Student: The target is an HTH araC/xylS-type domain-containing protein.

Target sequence: MTHDTTAPGRTPQQRLARLIGGQIDHSGDCVTAIPGLYFFRREVPAPPSVCMVEPSIVLVAQGAKQLWVGGEAFPYDTSRFLATSLDLPANSEVITASLERPCLGLAFKLDQRMLAELTAQGSLLPPRERAPGKSVGLGTVTPALLASFLRLVELLEEPEAIPVLAPLIQREIHYRLLMSDQSARLRQIASVDGQGHRIARAIDWLKLNYMLQLRVDELAARVQMSTPTFHHHFRQLTTMSPLQYQKWLRLAEAKRLMMNEHLDVSSAAFKVGYESPSQFSREYSRLFGVPPKRDIAQMRELAGGSAEGVLS

Starting binder: DIPEYFYERYSDTHKKGQISDKAWKVFKKYFKNFLKNHKDFDDDDDDSIFLFFIFMYFFSDFLFRRRR

Computed backbone of the complex, before any changes:
């Protein structure tokens, strides 16, 4: 505090934006030398587009973004961070960004083992709120949390310190998150016996085994839950049933196989676990209003159309 | 209401030149077909939203030339 007044200076938020902006000079994402820490830069507003979120914190240093999960929008900016506790598809949107003032931020991967360890040490404050409904929420960016992230990012200027100091600062960040308004959401996945962790294990199984026949009662038993409880918590946390989650994984991979690896419809359908090409075609046509063979031809034409002098 | 919000955001992106006229024409056709095939769409129904997000997944890569 100075005698003159509160003089303008670089706030922690502005310093964080400057550091991030110095590490990434184009629209896109950047992996950093600190494991689990990623930067992003966006130079224009963008409509919602599909992404796969993972257990993480997203903190905006400049600009604003929004995530859509189920029918709910989660806007975040420099005052609110995004917290996610499960892997799931979502739609990401860039709200405030320009070339002159790009949207800048970081993503910080959560470490479930560290959450469990800190929670087991007898967290100082019990949860005051009921468990949240969704695995996504907004938290308040406090000065202490922001300072912790700033110190973590500053280590990129001191690379020899990263192996020693980054783990300590990452542990501090996890502690501050467990003491934050997002504590209840993070504690749901911290305990290996907790319902959130059991759903996370079920999702891990689905991501590896989506091509197999799904028996929901068997998956529920695999994660030590009754079938009704499993259905309830899975939908509560993800906004999807287990069968819908599997369908998303199958259809996403089938699209990739047909578009990027040029498999025919029949081959892609079998590879992702459909018992017949007819079953796959019916589900595809229900969603898109056209058969998959015709749709792929149209999409391939769009991918090749840039040669006409019109660029996307 | 949610599909309309997404449509308007994509319409704005097309107006800014980030989606080609050809791709935009195809998207509009598919979007109209989605609404026709899901006349009982309900913004408060998780199943409706799930179907809409799968629909958007298939088109977002093409609109921005984001393929692998």
């Amino acid at each position: 505090m100075t005698h003159d007044t509160t003089a303008p200076g670089r706030t922690p938020q502005q310093r964080l934006a400057r550091l991030i902006g110095g590490q990434i000079d184009h629209s896109g994402d950047c992996v950093t030398a600190i494991p689990g820490l990623y930067f992003f830069r966006r130079e224009v507003p963008a409509p919602p587009s599909v992404c796969m979120v993972e257990p993480s914190i997203v903190l905006v240093a400049q600009g604003a973004k929004q995530l859509w999960v189920g029918g709910e929008a989660f806007p975040y900016d420099t005052s609110r961070f995004l917290a996610t506790s499960l892997d799931l598809p979502a739609n990401s949107e860039v709200i405030t960004a320009s070339l002159e003032r790009p949207c800048l931020g970081l993503a910080f991967k959560l470490d479930q083992r560290m959450l469990a360890e800190l929670t087991a040490q007898g967290s100082l404050l019990p949860p005051r709120e009921r468990a949240p409904g969704k695995s996504v929420g907004l938290g308040t960016v406090t000065p202490a949390l922001l300072a912790s992230f700033l110190r973590l990012v500053e280590l990129l200027e001191e690379p020899e310190a990263i192996p020693v100091l980054a783990p300590l600062i990452q542990r501090e960040i996890h502690y501050r998150l467990l003491m934050s308004d997002q504590s209840a959401r993070l504690r749901q996945i911290a305990s290996v016996d907790g319902q959130g962790h059991r759903i996370a294990r079920a999702i891990d199984w689905l991501k590896l085994n989506y091509m197999l026949q799904l028996r929901v009662d068997e998956l529920a038993a695999r994660v030590q839950m009754s079938t009704p409880t499993f259905h309830h918590h899975f939908r509560q946390l993800t906004t999807m049933s287990p069968l819908q989650y599997q369908k998303w994984l199958r259809l996403a991979e089938a699209k990739r196989l047909m578009m990027n690896e040029h498999l025919d419809v029949s081959s892609a359908a079998f590879k992702v676990g459909y018992e017949s090409p007819s079953q796959f075609s019916r589900e595809y046509s229900r969603l898109f209003g056209v058969p998959p063979k015709r749709d792929i031809a149209q999409m391939r034409e769009l991918a090749g159309g840039s040669a006409e002098g019109v660029l996307s | 209401d949610i599909p309309e919000y997404f449509y308007e955001r994509y319409s704005d992106t097309h107006k800014k030149g980030q989606i080609s006229d050809k791709a935009w024409k195809v998207f509009k056709k598919y979007f109209k077909n989605f609404l026709k095939n899901h006349k009982d769409f309900d913004d408060d129904d998780d199943d409706s939203i799930f179907l809409f997000f799968i629909f958007m997944y298939f088109f977002s890569d093409f609109l921005f030339r984001r393929r692998r």

All structures and binding outcomes here are computed predictions, not measurements. What happens on changing the binder's Arg65 to Ser?

Tutor: Predicted binding is essentially unchanged. This loop arginine only grazes the target's Ser312, and serine makes no lasting contact, so there seems little to lose. The starting design remains the current lead.

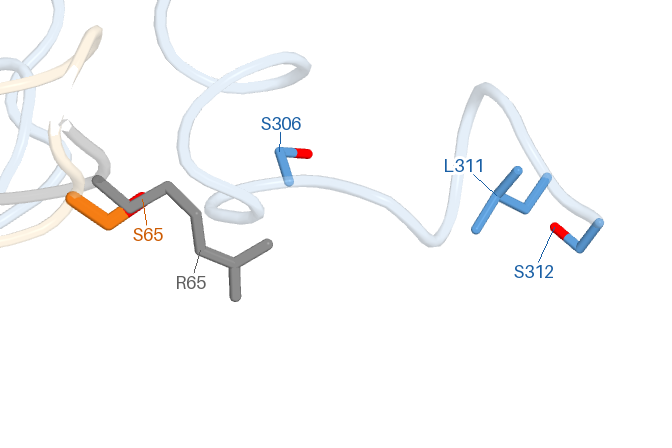
Arg65 to Ser near target Ser306, Leu311 and Ser312, with the old side chain gray, the new one orange and target residues blue. The close-ups each come from a single predicted structure, whose polar contacts are dashed; some don't hold up in repeat predictions, and the text doesn't count them.

Student: What about His38 to Lys with Phe53 to Gln?

Tutor: That variant has greatly reduced predicted binding. In helix 3, Phe53 rests against the target's Trp68 and Gly70, which the polar glutamine fails to hold. Loop residue 38 loses its faint contact with target Arg286 and Leu287, and the binder shifts position. Losing the aromatic packing is the likelier cause, though neither change is tested alone.

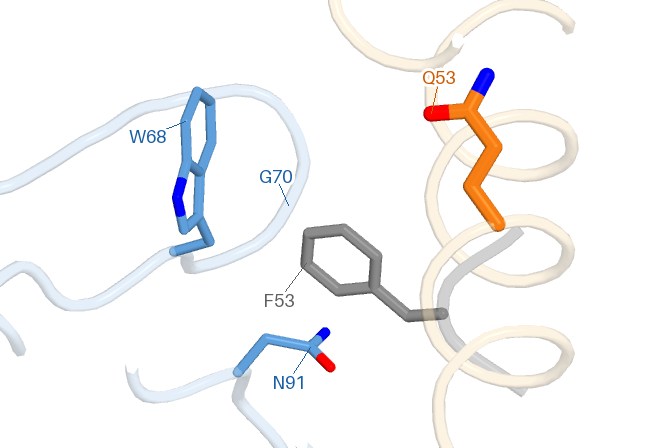
Phe53 to Gln beside target Trp68, Gly70 and Asn91.

Student: How does Ile54 to Leu fare?

Tutor: It leaves predicted binding about the same, so isoleucine stays. Both side chains reach from helix 3 to the target's Trp248, Leu251 and Leu287, and leucine also meets Lys247. This hydrophobic patch appears to accept either shape at the same size.

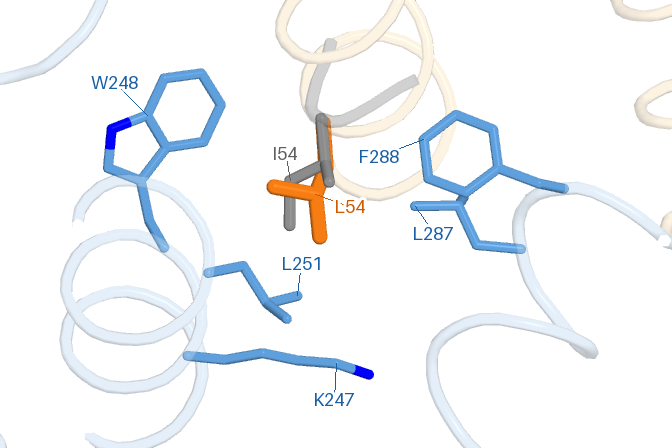
Ile54 to Leu among target Lys247, Trp248, Leu251 and Leu287.

Student: And Asp46 to Val?

Tutor: Predicted binding is sharply reduced, and the binder can no longer be placed reliably. Asp46 only brushes the target's Arg235 and Thr239, so contacts don't explain this. Its negative charge might stabilize the early part of helix 3 or complement the nearby arginine.

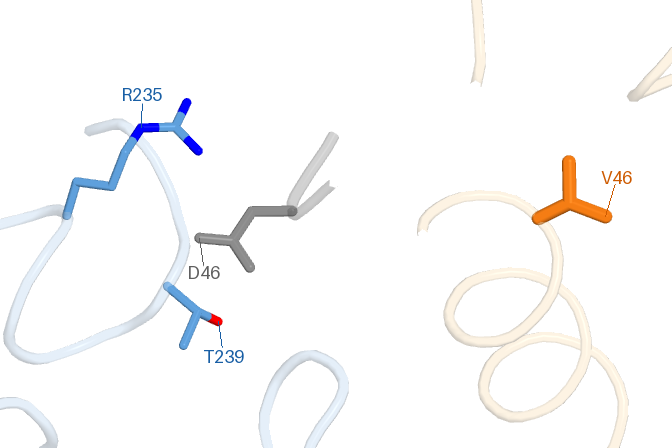
Asp46 to Val, overlaid on the earlier pose, near target Arg235 and Thr239.

Student: What comes of Ala23 to Tyr plus Ile54 to Gly?

Tutor: A large reduction in predicted binding, with no trustworthy bound arrangement. Glycine removes the side chain that meets target Trp248, Leu251 and Leu287, and it tends to loosen helices. Tyrosine adds bulk in helix 2, where alanine just reaches target Leu302. Either could be responsible.

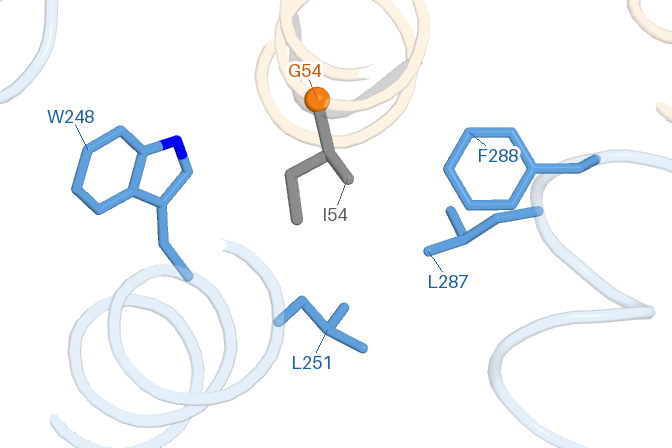
Ile54 to Gly, overlaid on the earlier pose, with target Trp248, Leu251, Leu287 and Phe288.

Student: How about Phe6 to Leu with Arg65 to Glu?

Tutor: Predicted binding is strongly reduced. Phe6, in helix 1, lies against the target's Pro48, Trp68 and Asn91, whereas leucine reaches only Pro48. The binder's Arg9 and Tyr10 also stop packing against that proline. Loop position 65 tolerates serine, which points toward the lost ring, but Glu65 reverses a charge and could matter even without a stable contact.

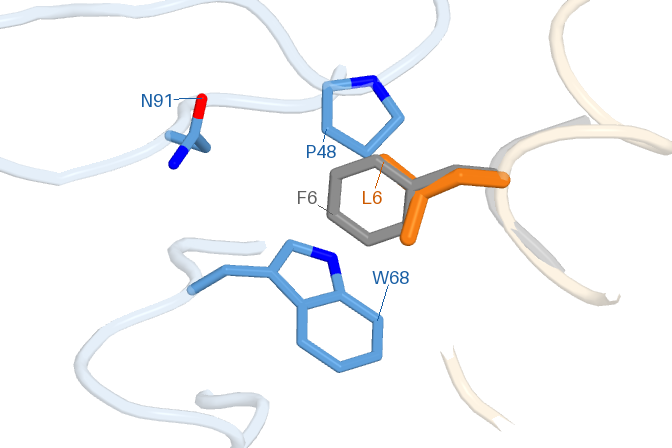
Phe6 to Leu beside target Pro48, Trp68 and Asn91.

Student: What does Arg9 to Gln do?

Tutor: Predicted binding hardly moves, and the change is not kept. From helix 1, arginine forms a salt bridge with target Glu93 and hydrogen bonds to the target backbone at Ala46 and Val94. Glutamine gives these up but still lies against target Pro47 and Pro48. Those polar links seem dispensable, perhaps because water competes for them.

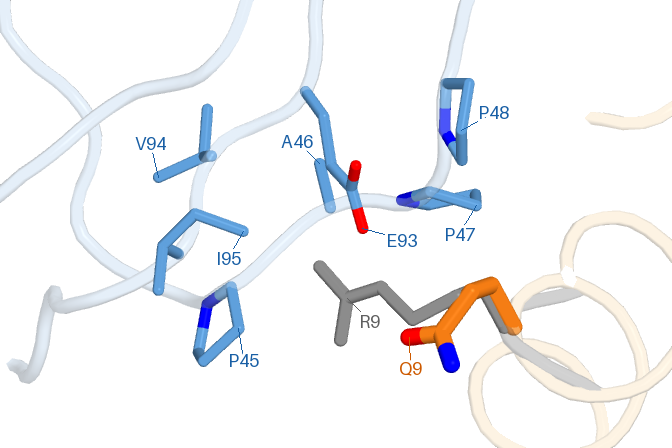
Arg9 to Gln with target Ala46, Pro47, Pro48, Glu93 and Val94.

Student: And Phe58 to Met together with Phe59 to Tyr?

Tutor: Predicted binding is improved, and this variant becomes the current lead. Both positions are in helix 3. Met58 retains the ring's contacts with target Lys255, Tyr284 and Phe288, but not Leu251 or Met299. Tyr59 still sits against target Phe288 and Met299 and adds a hydrogen bond to Asp295. Elsewhere, binder Ile54 gains target Phe288, and binder Phe62 trades target Met259 for Leu302. The new hydroxyl, methionine's flexibility or both may help.

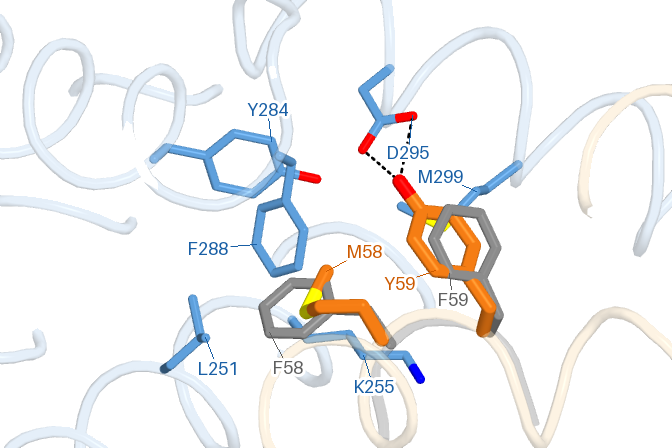
Phe58 to Met and Phe59 to Tyr among target Lys255, Tyr284, Phe288, Asp295 and Met299.

Student: What happens with Lys16 to Ile?

Tutor: It greatly reduces predicted binding and leaves no convincing placement. Lys16, in helix 1, only skims the target's Pro45, so the contacts offer no explanation. A branched hydrophobic residue may disturb the binder's own fold here.

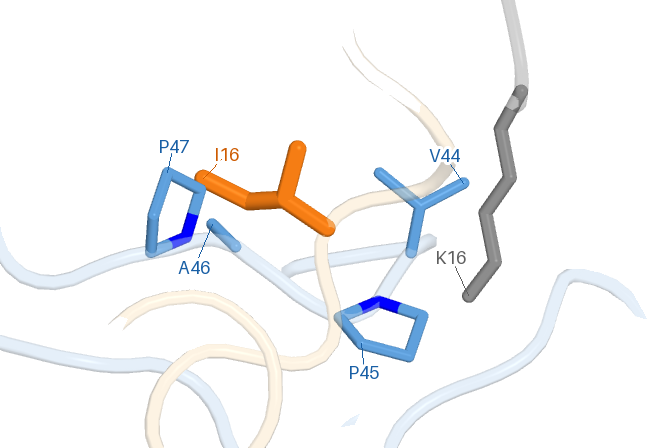
Lys16 to Ile, overlaid on the earlier pose, near target Val44, Pro45, Ala46 and Pro47.

Student: How do Thr13 to Val and Met58 to Gly fare together?

Tutor: Predicted binding is reduced. In helix 1, valine meets target Pro47 just as threonine does. Gly58, however, loses the packing against target Tyr284 and Phe288 and scarcely reaches Lys255. The binder's Tyr57 also lets go of that lysine, and its Tyr30 loses a hydrogen bond to target Asp295. The missing methionine is the more plausible cause, although the pairing prevents certainty.

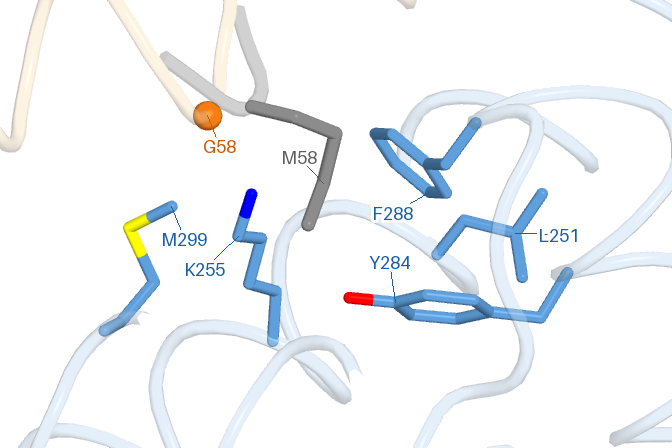
Met58 to Gly beside target Lys255, Tyr284 and Phe288.

Student: What about Phe50 to Val with Arg66 to Met?

Tutor: Here predicted binding is much reduced. Phe50, in helix 3, spans the target's Met240, Gln244 and Lys247. The shorter valine misses that lysine, and binder residues 54 and 57 both come away from target Trp248. Loop residue 66 merely swaps a glancing contact with target Glu308 for one with Ala303. The large ring may support the surrounding packing, though the lost charge could contribute too.

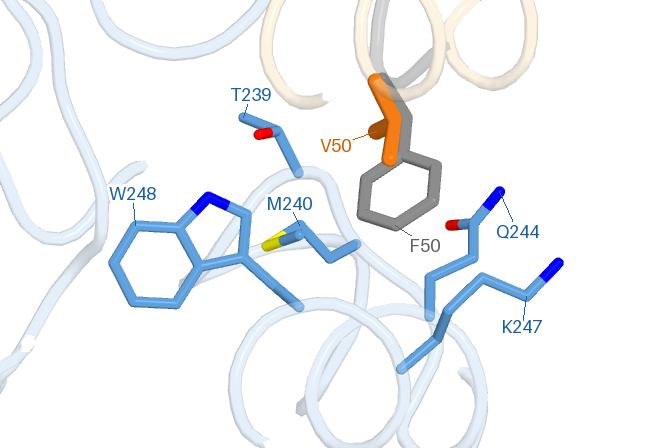
Phe50 to Val with target Met240, Gln244, Lys247 and Trp248.

Student: And Ile2 to Val plus Phe34 to Tyr?

Tutor: The pair reduces predicted binding severely, and no dependable complex emerges. Ile2, in helix 1, leans on the target's Trp68 and Gly71, and valine offers less hydrophobic surface. Phe34, in helix 2, has no persistent target contact, so an added hydroxyl might upset the binder's internal packing. The two effects cannot be separated.

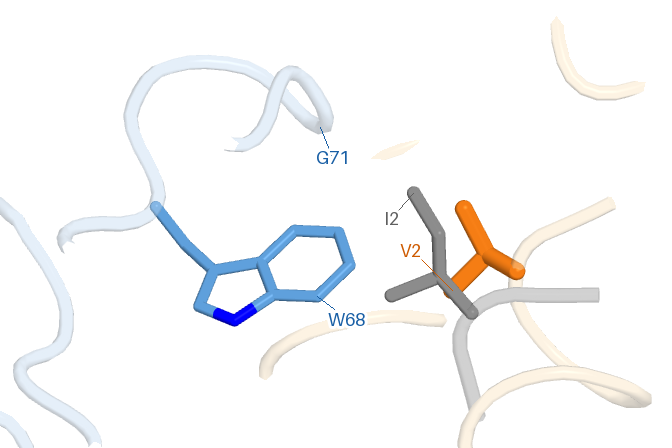
Ile2 to Val near target Trp68 and Gly71.

Student: What does Tyr57 to Leu do?

Tutor: It improves predicted binding and joins Met58 and Tyr59 in the current lead. Like tyrosine, this helix 3 leucine nestles against the target's Val50, Trp248 and Ala252, with a backbone hydrogen bond to Lys255. Its side chain leaves that lysine and meets target Leu251 instead. A compact aliphatic group probably suits this largely nonpolar pocket better than a long ring with a polar tip.

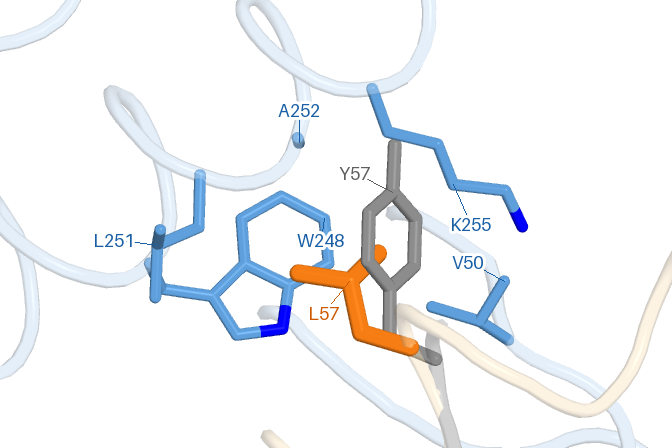
Tyr57 to Leu among target Val50, Trp248, Leu251, Ala252 and Lys255.

Student: How about Asp46 to Ala?

Tutor: Predicted binding is heavily reduced, with the binder's position again uncertain. Alanine favors helices, so valine's branching cannot account for both results at this site. Something about aspartate itself, perhaps its charge or helix capping, seems needed. Its slight contact with target Arg235 and Thr239 doesn't settle which.

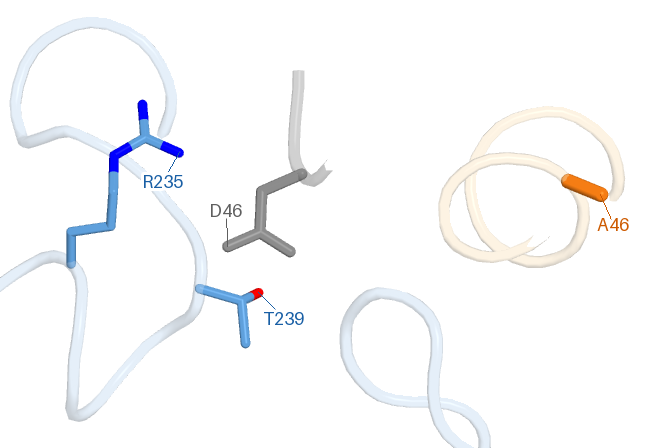
Asp46 to Ala, overlaid on the earlier pose, near target Arg235 and Thr239.

Student: And Asp47 to Asn?

Tutor: There is no appreciable change in predicted binding, so aspartate stays. In helix 3, the neutral amide keeps the hydrogen bond to target Gln244 and loses the salt bridge to target Arg235. That bridge apparently contributes little.

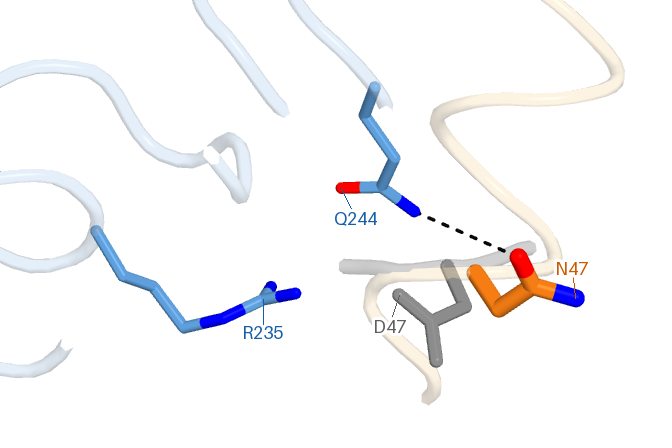
Asp47 to Asn beside target Arg235 and Gln244.

Student: What comes of Thr13 to Met with Ser60 to Gln?

Tutor: Predicted binding stays roughly level, and neither change is carried forward. Methionine preserves the contact with target Pro47. In helix 3, Ser60 hardly reaches the target's Ser49 and Val50, while glutamine lies against both and hydrogen bonds to the Val50 backbone. The cost of ordering a longer polar side chain may offset those gains.

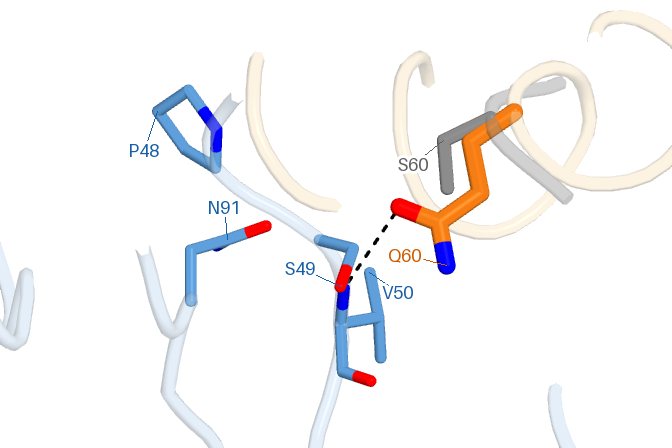
Ser60 to Gln with target Pro48, Ser49, Val50 and Asn91.

Student: Which design comes out best overall?

Tutor: The one carrying Tyr57 to Leu, Phe58 to Met and Phe59 to Tyr. Its predicted binding is improved over the start, and its interface is modelled with confidence.

Final binder: DIPEYFYERYSDTHKKGQISDKAWKVFKKYFKNFLKNHKDFDDDDDDSIFLFFIFMLMYSDFLFRRRR

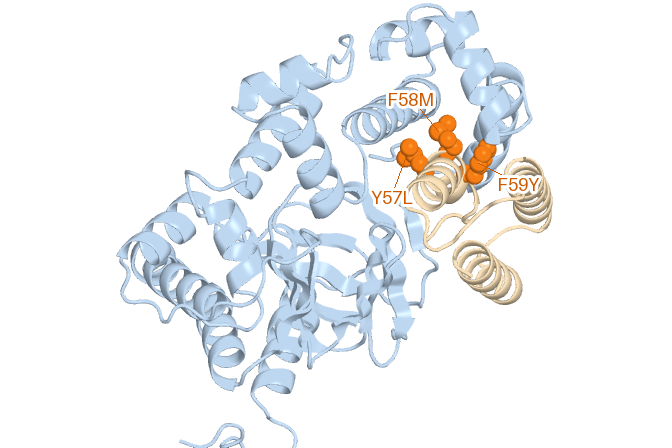
The final complex, with the target pale blue, the binder pale orange and the side chains that differ from the start as orange spheres.

Student: So what does this target want from a binder?

Tutor: The predictions favor a well-fitted hydrophobic face on helix 3. That means leucine over tyrosine at 57 and isoleucine or leucine at 54, against the target's Trp248 and Leu251. Binder Met58 and Tyr59 are favored as a pair, covering target Phe288 and offering a hydroxyl to target Asp295. They also support keeping the binder's Phe50 near target Met240, and its Ile2, Phe6 and Phe53 around target Trp68, although that evidence comes from paired changes.

They argue against shrinking those side chains, putting glycine in helix 3, or replacing the binder's Asp46 or Lys16 with nonpolar residues, however light their contacts look. The salt bridges from binder Arg9 and Asp47 can each give way to a neutral amide with little predicted cost, and extra contacts alone do not guarantee better predicted binding.